An arginine stands out from the β-strands of this binding site, offering both a positive charge and a long stem to pack against. It belongs to the target, a DUF6941 family protein from Rhodococcus, possibly represented here by a single domain. All structures and effects on binding described below come from calculation, not experiment.

Target sequence: MIVTGAFLADDATAVNGKLYVWGGVLTSFTRPTPTAPSEITPMLVVLTQAEDGDTTGTVPIEIHGPDGNVQRGNLPVPEITRTGTRSGFFFARVSFHVPQDGRYSIVVGSVSIPVEIDTNTD

Starting design, a 65-residue minibinder: SLTIKERLKIVFKEAKKLGISGKNPIVLMIPGIDTAMVQNLKSEKDRKIVEELLRKQGFKVVKPN

Folding the sequences together gives this model.
């Protein structure tokens, strides 16, 4: 399974095999205060291409923080995406911890999504 | 009723009170159903605690396996 693209949005859905996206593309998030719970919950949209003999049921996700901390997981790939003939997509809402301000990288397969995190000072 | 984001904030807030937040759980949600999967926690005890917090907020929980 090849990841050919990935991005963050507010929401996504599929109707008759077509992708619909709201509030994309997200490149930054602002935390309301330094003491607020520090999770963000974007919709992750992943673009795919099936490989010959592909039996992969997951796509690795890594979230690299500005301090070098790495959060790791595996995105389950829907059967329709895996059994498609070639190009496809899937999406999942991902909630993860962003405890520091700075540049994070979300790595989905071989694709990297930069995300800037800052905190409201007002 | 609370939104998905508001319910997840409660889960993370309660997990922080229990000392789990330093282990940085990832919660994956399957769109169209209130189903959640917890990842990035090495401790089975911690994972089960986060899973129960998710159930308390009305999520159905599936394991990564």
């Amino acid at each position: 399974m090849i990841v050919t693209g990935a991005f963050l949005a507010d929401d996504a859905t599929a109707v008759n095999g077509k992708l619909y996206v709201w509030g994309g593309v997200l490149t930054s998030f602002t935390r309301p205060t330094p003491t607020a719970p520090s999770e963000i919950t974007p919709m992750l949209v992943v673009l795919t291409q099936a490989e010959d003999g592909d039996t992969t049921g997951t796509v690795p996700i890594e979230i690299h923080g500005p301090d070098g901390n790495v959060q790791r997981g595996n995105l389950p790939v829907p059967e329709i995406t895996r059994t498609g003939t070639r190009s496809g997509f899937f999406f999942a809402r991902v909630s993860f911890h962003v405890p520091q301000d700075g540049r994070y990288s979300i790595v989905v397969g071989s694709v990297s999504i930069p995300v800037e995190i800052d905190t409201n000072t007002d | 009723s609370l939104t998905i984001k508001e319910r997840l904030k409660i889960v993370f807030k309660e997990a922080k009170k229990l000392g789990i937040s330093g282990k940085n759980p990832i919660v994956l949600m399957i769109p169209g159903i209130d189903t959640a999967m917890v990842q990035n926690l090495k401790s089975e005890k911690d994972r089960k605690i986060v899973e129960e917090l998710l159930r308390k907020q009305g999520f159905k929980v599936v394991k990564p396996n």

That arginine is Arg93. The binder's first strand runs alongside it, with Val27 and Met29 hydrogen-bonding, backbone to backbone, to target Ser95 and Arg93. The binder's first helix leans on target Glu39 and Thr41, while binder Gln39 and Asn40 hold the target's Gln71 to Asn74 stretch. Every replacement is in the binder, and each mutant is built from and compared with the working design, the best one so far.

The first mutant, p.Ile26Val, shortens a first-strand side chain that rests against target Gln71 and Arg72. Predicted affinity decreases, and the model finds no reliable binding arrangement. Valine keeps the β-branching that suits a strand, so the missing carbon may be needed to fill the space.

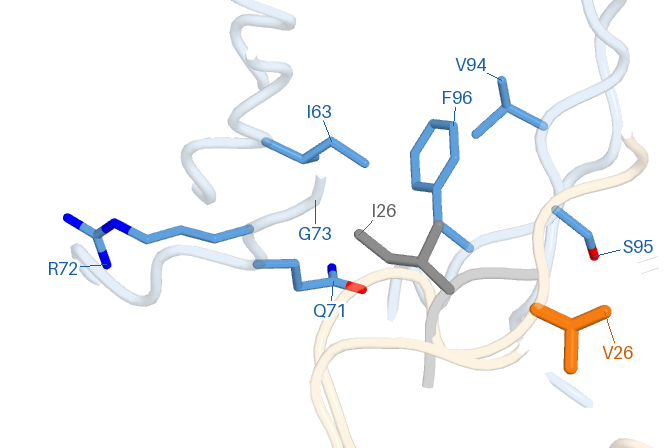
The p.Ile26Val mutant overlaid on the earlier pose near target Gln71, Arg72 and Val94, with the old side chain gray, the new one orange and target residues blue. Each close-up shows one of several predicted models, with close polar atoms joined by dashes; the description keeps to bonds found in a majority of the models.

On the binder's second strand, p.Met37Asn replaces a methionine that only grazes target Pro76. This is predicted to diminish binding, and the complex becomes uncertain. So light a contact explains little, though asparagine, a poor strand former, may unsettle the binder itself.

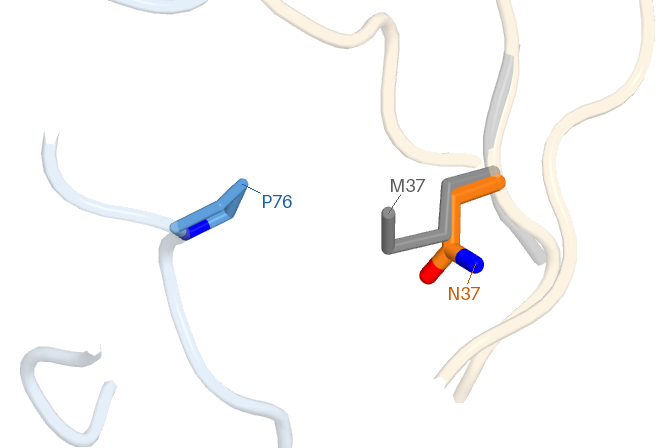
The p.Met37Asn mutant overlaid on the earlier pose beside target Pro76.

With p.Ile26Lys, the isoleucine against target Gln71 and Arg72 gives way to a long, charged side chain. Predicted affinity decreases, with no dependable placement on the target. Burying a charge is costly, and together with the valine result this suggests a need for sufficient hydrophobic bulk.

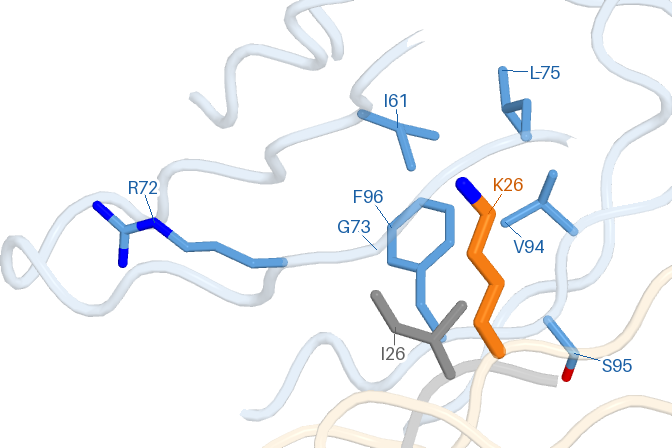
The p.Ile26Lys mutant overlaid on the earlier pose near target Arg72, Leu75 and Val94.

In the first helix, Leu8 lies against target Thr41. The replacement p.Leu8Tyr is predicted to diminish binding and leaves the docking unresolved. A rigid aromatic ring may fit poorly where helix and target meet.

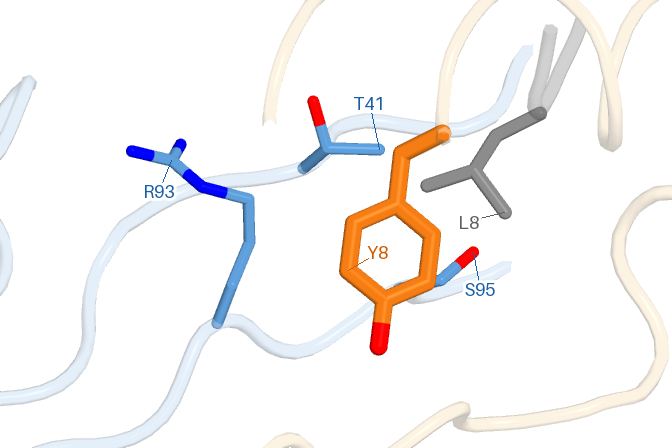
Position 8 in p.Leu8Tyr, with target Thr41, Arg93 and Ser95.

One mutant combines p.Asn24Pro and p.Pro31Ala. Asn24 contacts target Gln71 and His97, while the loop residue Pro31 nestles against target Met43, Phe91 and Ala92. Predicted affinity decreases, and no convincing complex emerges. A new proline could distort the strand, or alanine could give up useful packing, but the two effects cannot be separated.

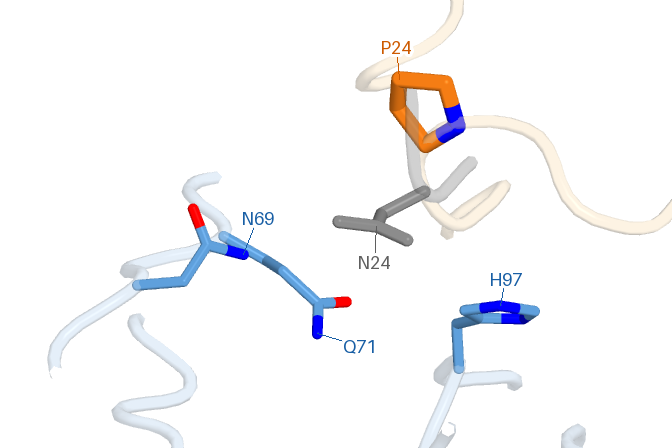
The p.Asn24Pro replacement, with target Asn69, Gln71 and His97.

Leu28, on the first strand, meets the hydrophobic target residues Leu75 and Val94. Introducing p.Leu28Asp is predicted to diminish binding, and the model cannot place the binder with confidence. A short, charged side chain probably loses its water here without finding a partner.

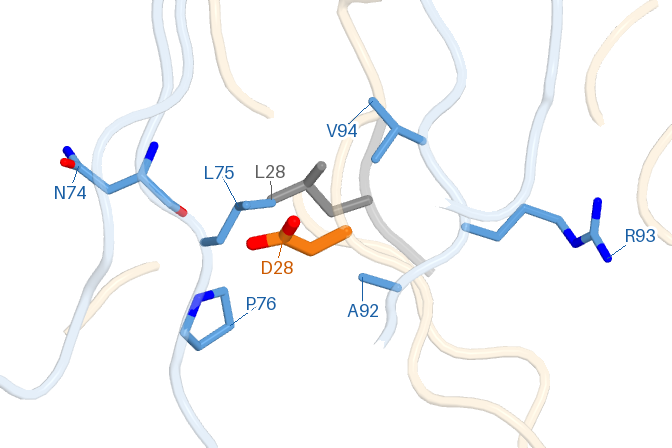
The p.Leu28Asp mutant overlaid on the earlier pose near target Leu75, Pro76 and Val94.

Next, p.Val27Ser alters the residue whose backbone pairs with target Ser95. Predicted affinity decreases, again without a trustworthy pose. Serine has the same backbone groups, but valine is likely better at holding them in the extended shape that strand pairing requires.

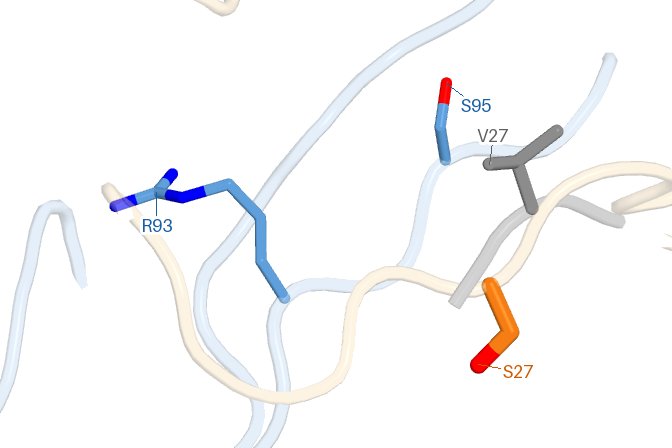
The p.Val27Ser mutant overlaid on the earlier pose beside target Arg93 and Ser95.

Pro25, in the same strand, brushes target Gln71, Ser95, Phe96 and His97. With p.Pro25Ile, predicted affinity increases, and this mutant becomes the working design. Isoleucine touches the same residues just as lightly, so the contacts do not explain the gain. The backbone may, since isoleucine favors strands and has the amide hydrogen that proline lacks.

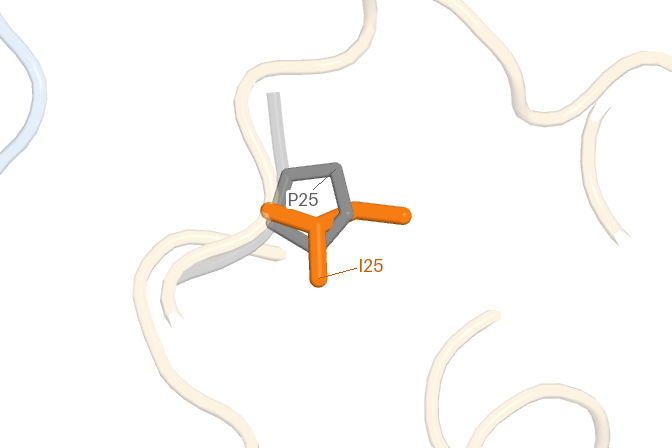
Position 25 in p.Pro25Ile, with no target residue near enough to be drawn.

The replacement p.Lys23Phe changes a loop residue with no consistent target contact. It is predicted to boost binding and is carried forward. The phenylalanine only skims target His97, but the whole binder shifts. Binder Ile4 and Lys5 now pack against target Arg93, and Asn24 hydrogen-bonds to target Gln71.

The strand also changes partners. Val27 pairs with target Arg93 instead of Ser95, Ile26 moves from Gln71 to Leu75 and Val94, and Leu28 leaves Leu75. The gain probably reflects this new seating more than any contact made by the ring.

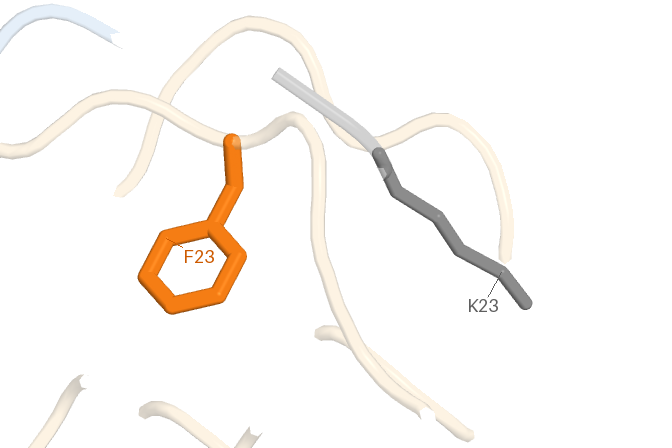
Position 23 in p.Lys23Phe, with the old binder overlaid on the new pose and no target residue near enough to be drawn.

Val27 now both pairs with the backbone of target Arg93 and packs against that residue. For p.Val27Asp, predicted affinity decreases. The backbone bond survives, but the packing goes and no salt bridge replaces it. Binder Met29 gains target Ala92, while Ile4 loses Arg93 and Asn24 loses Phe96. As with serine, a polar side chain seems a poor substitute for a hydrophobic strand former.

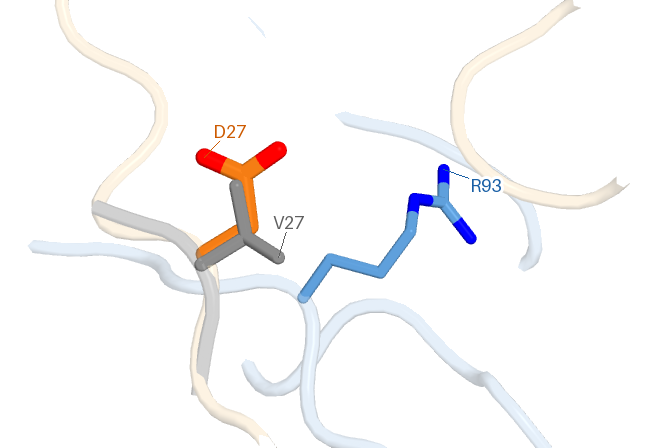
Position 27 in p.Val27Asp, beside target Arg93.

The replacement p.Ile26Leu moves the branch point of the side chain lying on target Leu75 and Val94. It is predicted to diminish binding. Leucine keeps Leu75 but trades Val94 for Pro76 and Ala92. Since valine and lysine also fare worse, this position appears to want isoleucine's particular combination of size and shape.

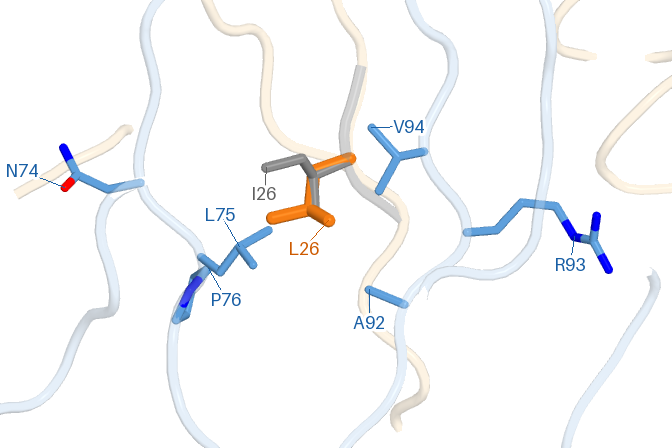
Position 26 in p.Ile26Leu, among target Leu75, Pro76, Ala92 and Val94.

Lys9, in the first helix, has no lasting contact with the target. Reversing its charge through p.Lys9Glu decreases predicted affinity. Glutamate makes no steady contact either, but binder Lys5 draws away from target Arg93, and Asn24 loses target Phe96. The effect looks indirect, perhaps involving repulsion from target Glu39.

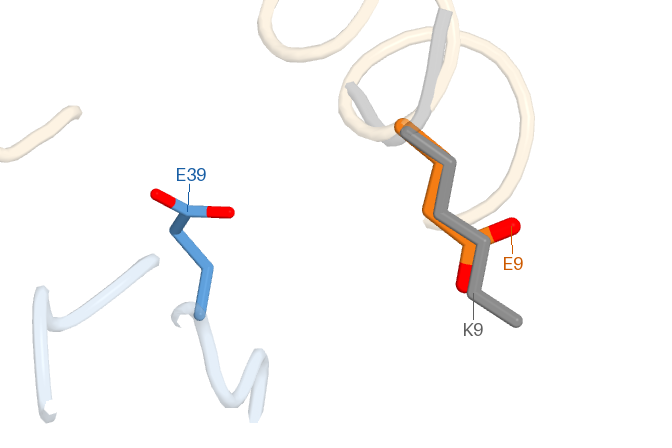
Position 9 in p.Lys9Glu, with target Glu39.

Lys5 packs against target Thr41 and Arg93, bringing two positive charges close together. The charge reversal p.Lys5Glu is predicted to diminish binding. Yet glutamate keeps both contacts and forms a salt bridge with Arg93, so the contacts leave this result unexplained. An exposed salt bridge often earns little, because water already satisfies both charges.

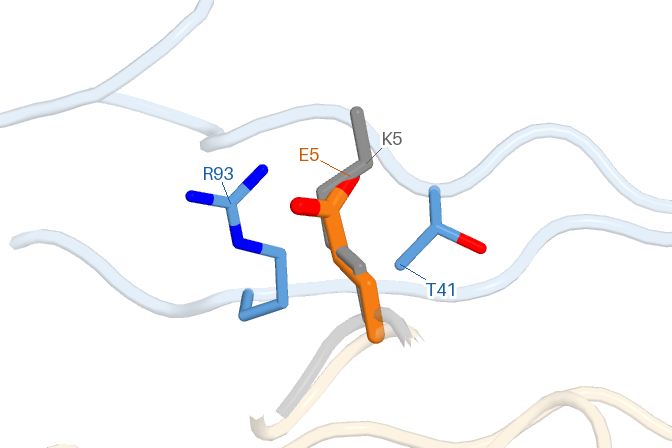
Position 5 in p.Lys5Glu, with target Thr41 and Arg93.

Asn24 hydrogen-bonds to target Gln71 and the His97 backbone, and rests on Phe96. With p.Asn24Ile, predicted affinity increases sharply, giving a new working design. Isoleucine packs against target Ile63, Gln71 and Arg72. Binder Phe12 gains Phe96 and His97, and Ser21 gains His97, although Ile4 and Val27 lose their packing on Arg93, and Ile26 loses Val94. Covering the nonpolar surface around Ile63 with a good strand former is probably worth more than asparagine's hydrogen bonds.

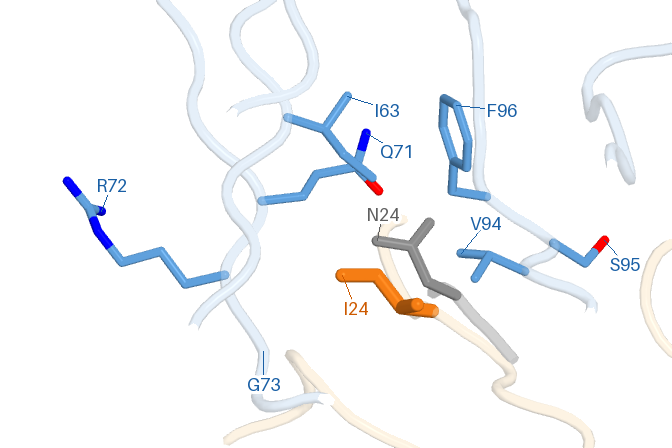
Position 24 in p.Asn24Ile, among target Ile63, Gln71, Arg72 and Phe96.

Another mutant pairs p.Leu28Gln with p.Pro31Ala. In the working design, Leu28 lies on target Pro76, and Pro31 no longer makes a steady contact. The pair is predicted to boost binding, and both replacements are kept. Gln28 hydrogen-bonds to the backbones of target Pro76 and Phe91 and packs on Ala92, while Ala31 has no regular partner. Binder Asn65 gains target Thr58, and Met29 loses Met43 and Phe91.

Glutamine is longer than the aspartate tried in the earlier pose, is neutral, and can donate hydrogen bonds. That could account for the gain, but neither replacement is tested alone.

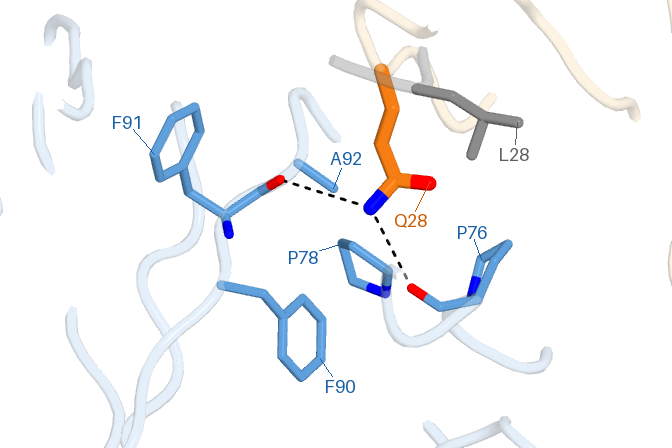
The p.Leu28Gln replacement, with target Pro76, Phe91 and Ala92.

The loop residue Ser21 sits against target His97. Under p.Ser21Lys, predicted affinity is essentially unchanged, so the working design stays. Lysine maintains the contact, and its extra length and charge appear to add nothing.

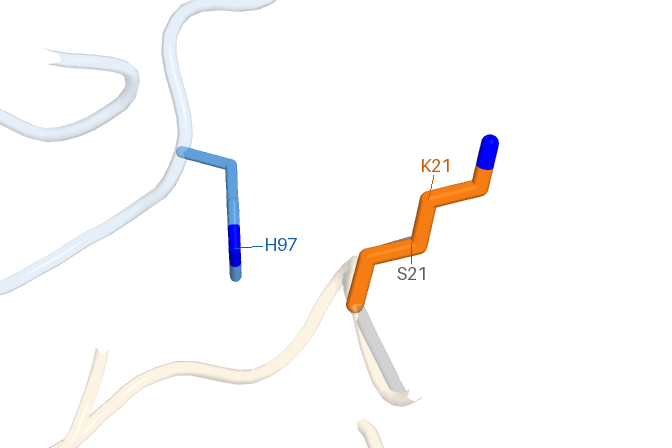
Position 21 in p.Ser21Lys, beside target His97.

Combining p.Ser21Glu with p.Ala31Gly changes that same serine on target His97 and the loop alanine that lacks a partner. Predicted affinity holds about level, and neither replacement is adopted. Glutamate only brushes His97, glycine makes no steady contact, and binder Asn40 loses its packing on target Arg72. Both positions seem tolerant, though opposing effects could cancel.

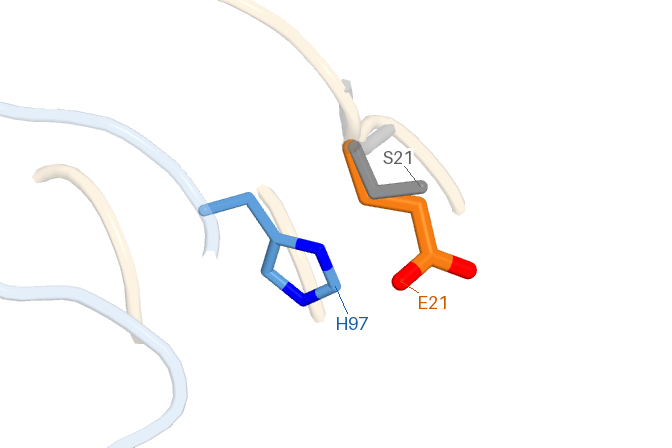
The p.Ser21Glu replacement, beside target His97.

By now Phe23 packs against target His97 and also makes a backbone hydrogen bond to it. The replacement p.Phe23Asp is predicted to diminish binding severely, and no credible pose remains. Like the original lysine, aspartate is charged and lacks a ring, so aromatic packing may be what steadies this loop on the target.

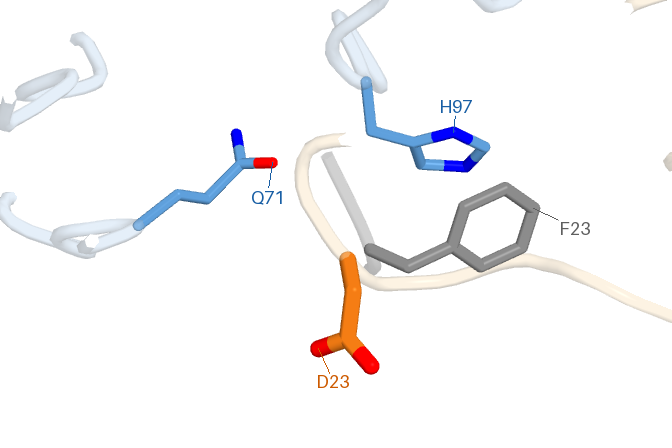
Position 23 in p.Phe23Asp, with target Gln71 and His97.

The best design overall carries p.Lys23Phe, p.Asn24Ile, p.Pro25Ile, p.Leu28Gln and p.Pro31Ala. Its predicted affinity is far above that of the starting design, and its interface is modelled with confidence.

Final design: SLTIKERLKIVFKEAKKLGISGFIIIVQMIAGIDTAMVQNLKSEKDRKIVEELLRKQGFKVVKPN

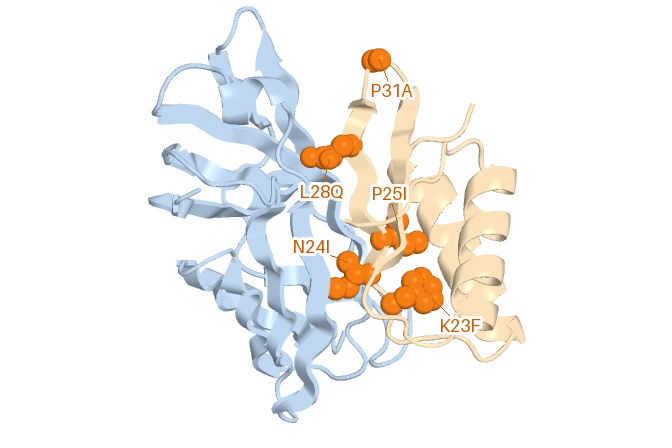
The whole final complex, with the target pale blue, the binder pale orange and side chains that differ from the start shown as orange spheres.

For this target, the predictions favor a binder strand that pairs with the target's backbone, Ile25 with Ser95 and Val27 with Arg93, using β-branched hydrophobic residues at both positions. On the strand's other face, they favor isoleucine at 24 against target Ile63, Gln71 and Arg72, and isoleucine at 26 against Leu75. An aromatic residue at 23 suits target His97. Glutamine at 28 can reach the backbones of target Pro76 and Phe91, although its predicted benefit is seen only alongside Ala31.

Around this strand, binder Ile4, Lys5 and Phe12 cover target Arg93, Thr41 and Ser95 to His97, while Gln39 and Asn40 bond to the backbones of target Asn74 and Arg72. Position 21, and perhaps 31, leaves room for variation. The predictions argue against aspartate at 23, 27 or 28, serine at 27, even conservative changes at 26, tyrosine at 8, asparagine at 37 and glutamate at 5 or 9. Target Arg93 may seem to invite an acidic partner, but the modelled designs do better by packing against it and pairing with its backbone.